The starting design is a 117-residue nanobody modelled against NarJ, a probable nitrate reductase molybdenum cofactor assembly chaperone from Bacillus subtilis.

Target sequence: MNTTDRQITFSALSCLLSYPDEEWRAELPDWKALIQEIGNRQIREKLLHFFETSASYSPEALIEHYVYTFDFGKKTNMYVTYFNSGEQRERGIELLHLKNTYEQSGFLPTEKELPDYLPLMLEFAAAAEIEAARSVFEKYLSNVRELASRLEKNDSIYAELLHVLLAALENIGVRESVEGAVQA

Starting binder: EVQLVESGGGLVQPGRSLTLSCAASGSTVSAYIMGWYRQAPGKQRELVAAIFRGLIYYADSVKGRFTISRDNAKNSIYLQMNSLRPEDTALYYCARYDPRFDEYAYWGQGTQVTVSS

Numbering runs sequentially along each chain, without an antibody scheme. The binder's CDR1 lies against target helix residues E27, D30 and W31. CDR2 pairs its backbone with a target loop at L108 and T110 and reaches the helix bearing E123, while CDR3 sits by the target's T4 and I8. All structures and outcomes here are computed predictions, untested by experiment.

## Mutant 1: A31L+I56V

Q: Binder A31 touches target W31, while binder I56 pairs backbones with target L108 and rests on T110. What affinity change is expected from A31L+I56V?

A: A large predicted increase, making this the incumbent, the design that further mutations build on. L31 spans target E27, D30 and W31, and V56 keeps its predecessor's contacts while adding packing against target L108. Either closer fit could contribute.

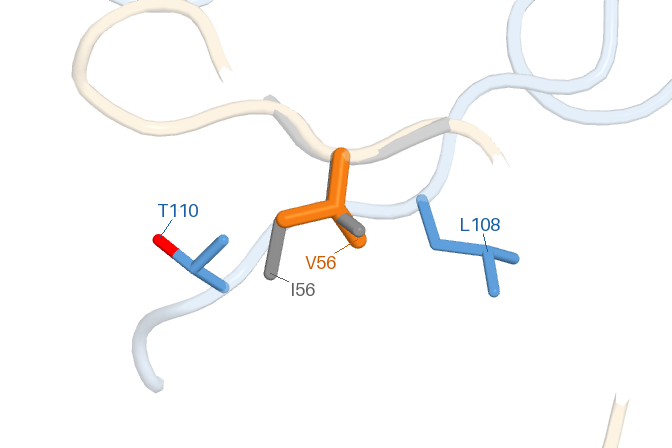
I56V beside target L108 and T110, with the old side chain gray, the new one orange and target residues blue. Dashes in these pictures mark polar contacts in a single prediction; the description keeps to bonds found in a majority of the models.

## Mutant 2: G54H

Q: Binder G54 hydrogen-bonds through its backbone to target T110 and E123. Does G54H strengthen, weaken or preserve binding?

A: It strengthens binding, by this prediction, and joins the incumbent. H54 keeps those bonds, lies against target E111 and E123, and adds a hydrogen bond to E123. That plausibly outweighs the loss of binder R53's salt bridge to the same glutamate.

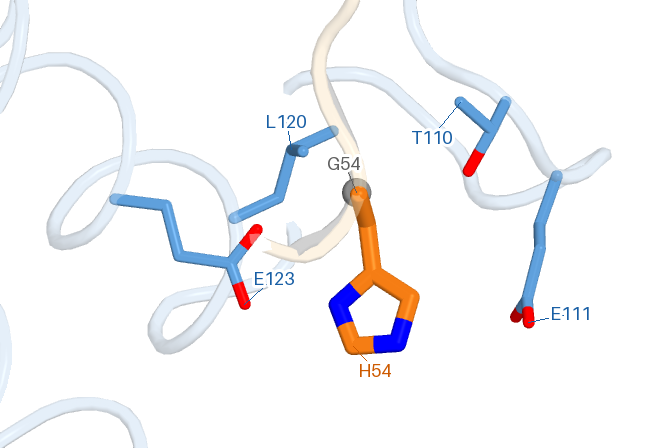
G54H with target T110, E111, L120 and E123.

## Mutant 3: L55Y

Q: Binder L55 nestles among target F107, L120, E123 and F124. Is L55Y a gain or a loss?

A: A large predicted loss, so leucine stays. Tyrosine keeps those neighbours, reaches target Y102 and P109, and hydrogen-bonds to the L120 backbone. Despite the added contacts, this mostly hydrophobic pocket may poorly accommodate a larger ring with a polar tip.

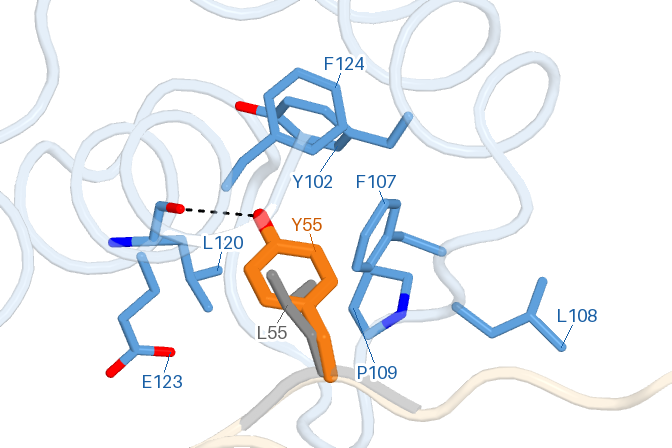
L55Y among target Y102, F107, P109, L120, E123 and F124.

## Mutant 4: Y57S

Q: Binder Y57 leans on target G106. How does Y57S look for binding?

A: Promising: modelled binding improves, and the mutation is carried forward. Serine only grazes G106, while binder Y58 gains contact with target L108 and binder N72 with target E23. Less bulk may let CDR2 settle more comfortably against the target loop.

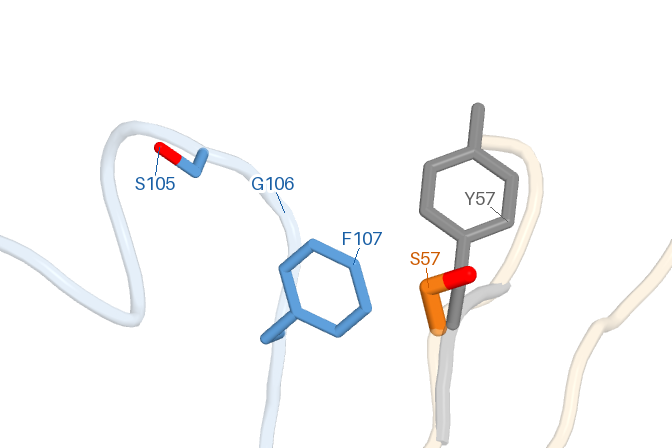
Y57S beside target S105, G106 and F107.

## Mutant 5: R53L+S57K

Q: Binder R53 forms a salt bridge with target E27 and touches E123, while binder S57 skims target G106. Does the binder attach better after R53L+S57K?

A: No, it is predicted to attach less well. L53 touches target S11 and E123 but cannot form the salt bridge. K57 lies on target G106 and F107 and bonds to the S105 backbone. The lost charge pair, the added bulk at 57, or both could be responsible.

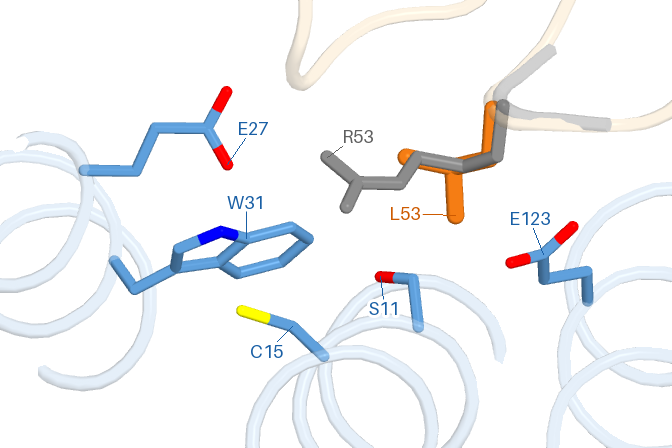
R53L with target S11, E27 and E123.

## Mutant 6: V56T

Q: Binder V56 pairs backbones with target L108 and contacts both L108 and T110. What affinity change is expected from V56T?

A: None to speak of in the prediction, so valine stays. The similarly shaped threonine keeps the pairing and trades packing against L108 for another hydrogen bond to its backbone, apparently an even exchange.

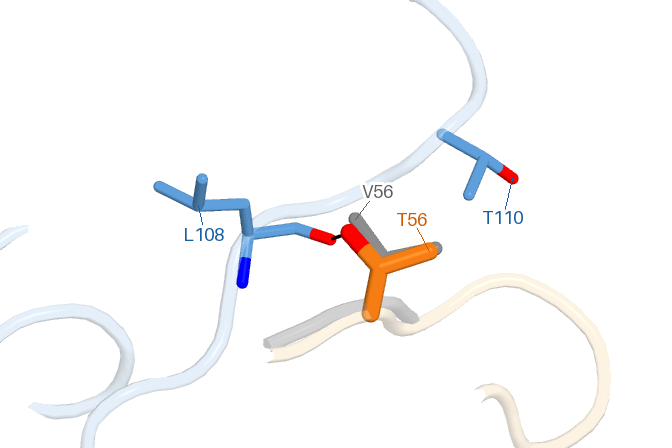
V56T beside target L108 and T110.

## Mutant 7: D102H

Q: Binder D102 rests against target T3. Is D102H likely to strengthen, weaken or preserve binding?

A: It preserves binding, as computed, and the incumbent stands. Histidine retains the T3 contact and hydrogen-bonds to target T4. Such bonds may gain little because they replace bonds to water.

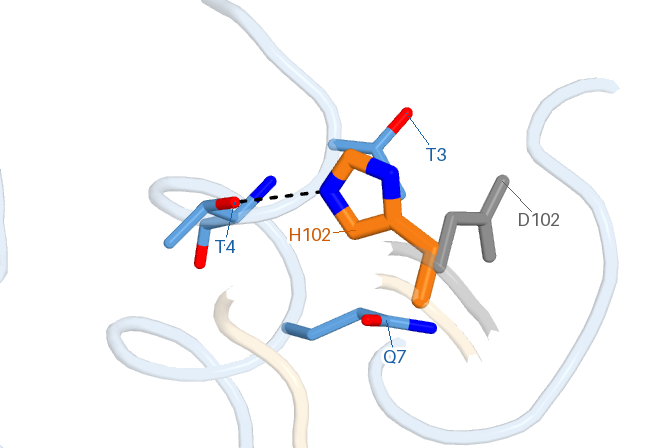
D102H with target T3, T4 and Q7.

## Mutant 8: H54R

Q: Binder H54 bonds to target T110 through its backbone and to E123 through both backbone and side chain. Would H54R be a gain or a loss?

A: Seemingly neither: a predicted wash, and histidine stays. Arginine keeps the backbone bonds, forms a salt bridge with target E123, and reaches S18 and L120. Both side chains engage E123, which may be what matters.

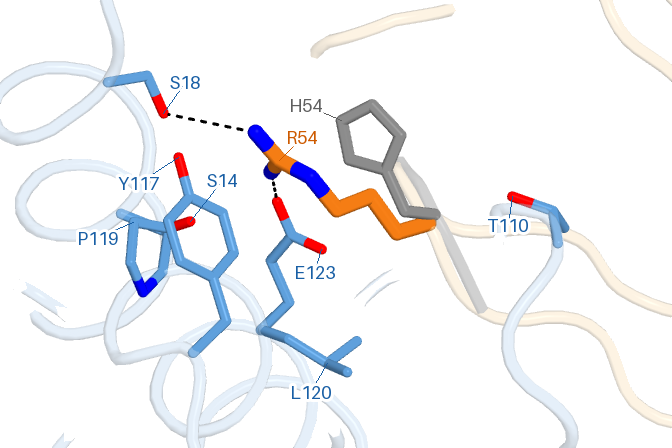
H54R with target S18, T110, L120 and E123.

## Mutant 9: S57L

Q: Binder S57 makes only glancing contact with target G106. How does binding look with S57L?

A: Poor; computed binding deteriorates. Leucine presses against target G106 and F107, while the binder's Y58 and N72 lose the packing that arrived with serine. As with tyrosine, a large side chain seems to fit this spot less well.

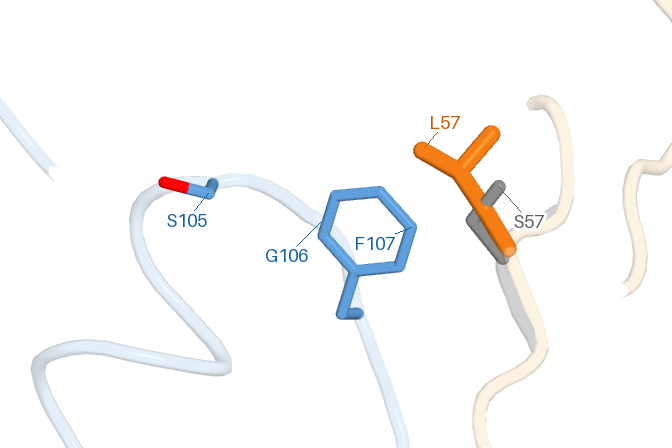
S57L beside target S105, G106 and F107.

## Mutant 10: T28A+P99Q

Q: Binder T28 hydrogen-bonds to target D30, and binder P99 touches target Q7 and bonds through its backbone to T4. Does T28A+P99Q improve attachment?

A: No, predicted attachment is about as before, and neither mutation is kept. A28 bonds to target D30 through its backbone, while Q99 retains the bond to target T4 and touches I8. Backbone bonding may explain the tolerance, though opposing effects could also cancel.

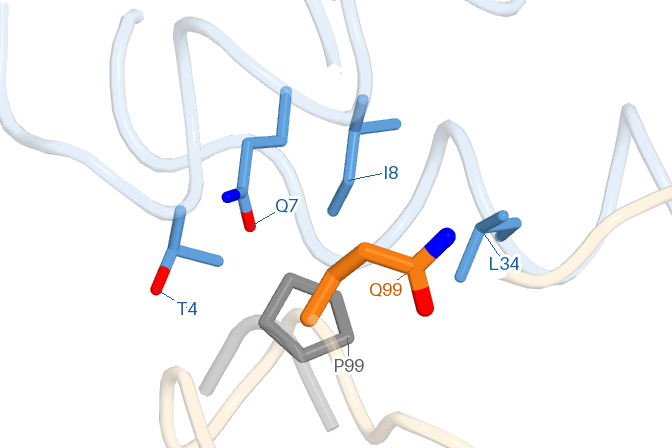
P99Q with target T4, Q7, I8 and L34.

## Mutant 11: Y97G+P99L

Q: Binder Y97 brushes target Q7, and binder P99 meets target T4 and Q7. What is the expected affinity change for Y97G+P99L?

A: A predicted decrease. G97 has no lasting target contact, while L99 lies against target Q7 and I8 and shifts its backbone bond from T4 to Q7. Adding glycine and removing proline may loosen CDR3, but their effects cannot be separated.

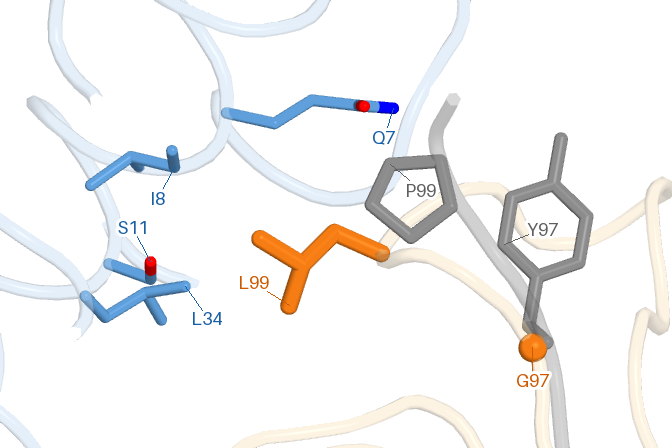
Y97G+P99L near target Q7, I8, S11 and L34, with the old binder laid onto the new pose.

## Mutant 12: L31H

Q: Binder L31 lies across target E27, D30 and W31. Does L31H strengthen, weaken or preserve binding?

A: It weakens binding greatly, by this prediction. Histidine still touches D30 and W31, and even hydrogen-bonds to the tryptophan, but loses E27. A flat, polar ring is probably a poor substitute for leucine's nonpolar packing here.

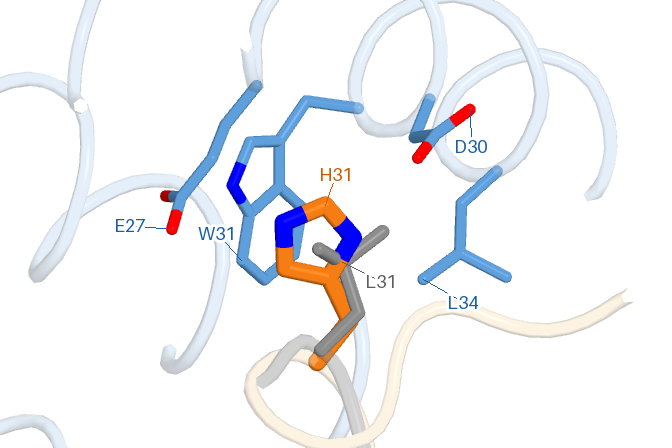
L31H with target E27, D30, W31 and L34.

## Mutant 13: L31A

Q: With binder L31 again covering target E27, D30 and W31, is L31A a gain or a loss?

A: A loss, as modelled. Alanine, the starting residue, reaches only target W31, presumably being too short to cover the rest. This isolates position 31 and supports a contribution from leucine in the first mutant.

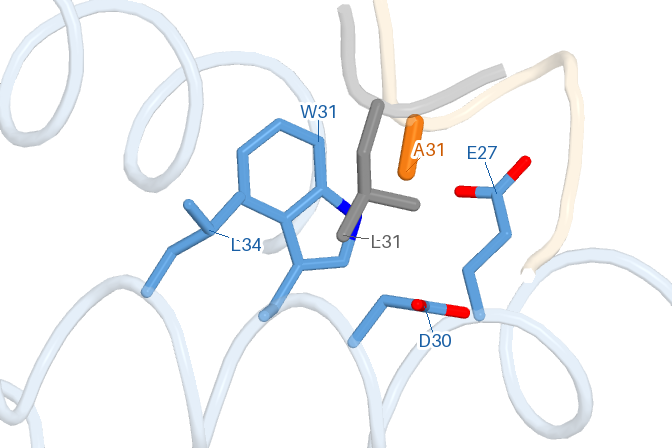
L31A with target E27, D30, W31 and L34.

## Mutant 14: S57T

Q: Binder S57 sits just within reach of target G106. How does S57T look?

A: Unremarkable, with predicted binding unchanged, so serine stays. Threonine touches target G106 and F107 and seems small enough to be tolerated. Binder Y58 loses contact with target L108 here too, so that loss alone cannot explain the S57L result.

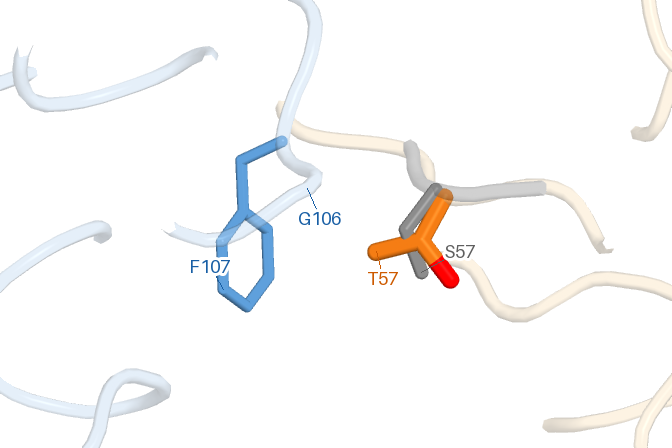
S57T beside target G106 and F107.

## Mutant 15: V56I+R100T

Q: Binder V56 rests on target L108 and T110, while binder R100 scarcely reaches target T4 and E37. Does the binder attach better after V56I+R100T?

A: No, slightly less well in the prediction. I56 keeps the backbone pairing with target L108 but loses valine's packing, and T100 bonds through its backbone to target T4. The lost packing is a plausible cause, though R100T may contribute.

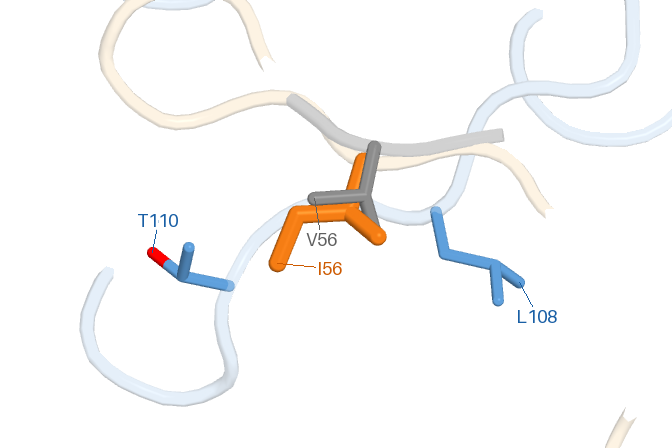
V56I beside target L108 and T110.

## Mutant 16: P99N

Q: Binder P99 touches target Q7 and makes a backbone bond to T4. What affinity change is expected from P99N?

A: A slight predicted decrease, so proline stays. Asparagine makes the same contacts, which leaves the difference unexplained.

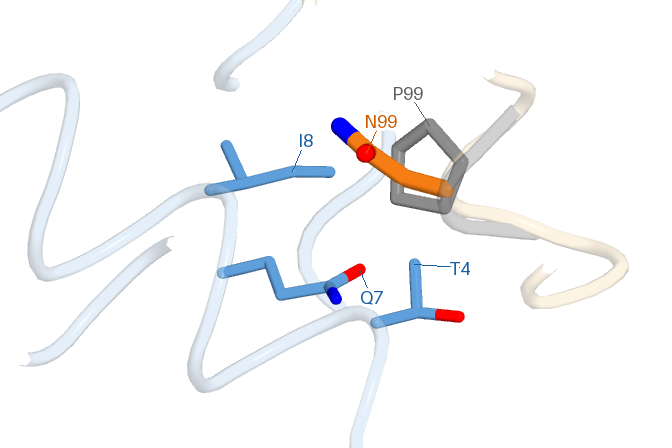
P99N with target T4, Q7 and I8.

## What the target favors

The best design overall is mutant 4, which carries A31L+G54H+I56V+Y57S. It has a confidently modelled interface and is predicted to bind far better than the start.

Final binder: EVQLVESGGGLVQPGRSLTLSCAASGSTVSLYIMGWYRQAPGKQRELVAAIFRHLVSYADSVKGRFTISRDNAKNSIYLQMNSLRPEDTALYYCARYDPRFDEYAYWGQGTQVTVSS

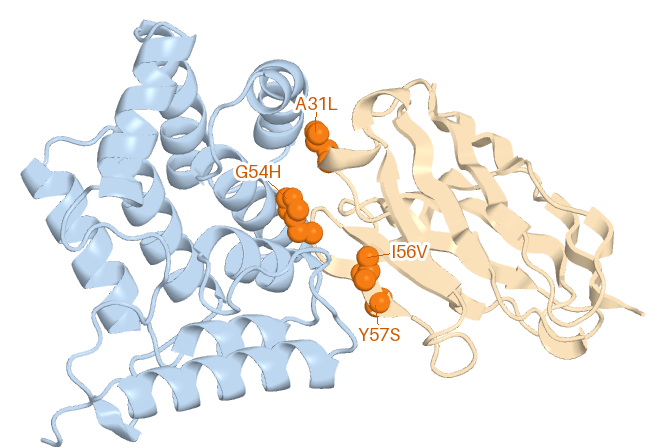
The whole final complex, with the target pale blue, the binder pale orange and side chains that differ from the start as orange spheres.

The predictions favor an interface carried by the binder's CDR2 and position 31. They prefer leucine at 31, against target W31, and at 55, in the pocket lined by target F107, L120 and F124. Binder position 54 does well with histidine or arginine, both able to bond to target E123. Valine or threonine suits binder position 56, where the backbone pairs with target L108, and a small serine or threonine suits binder position 57.

Keeping binder R53 opposite target E27, and Y97 and P99 in CDR3, looks prudent, although that evidence comes mostly from paired mutations. No mutant with a CDR3 change improves predicted binding.

The predictions argue most strongly against tyrosine at binder position 55 and histidine at 31, and also against alanine at 31 and bulky residues at 57. They favor matching each site's size and polarity over simply adding contacts or hydrogen bonds.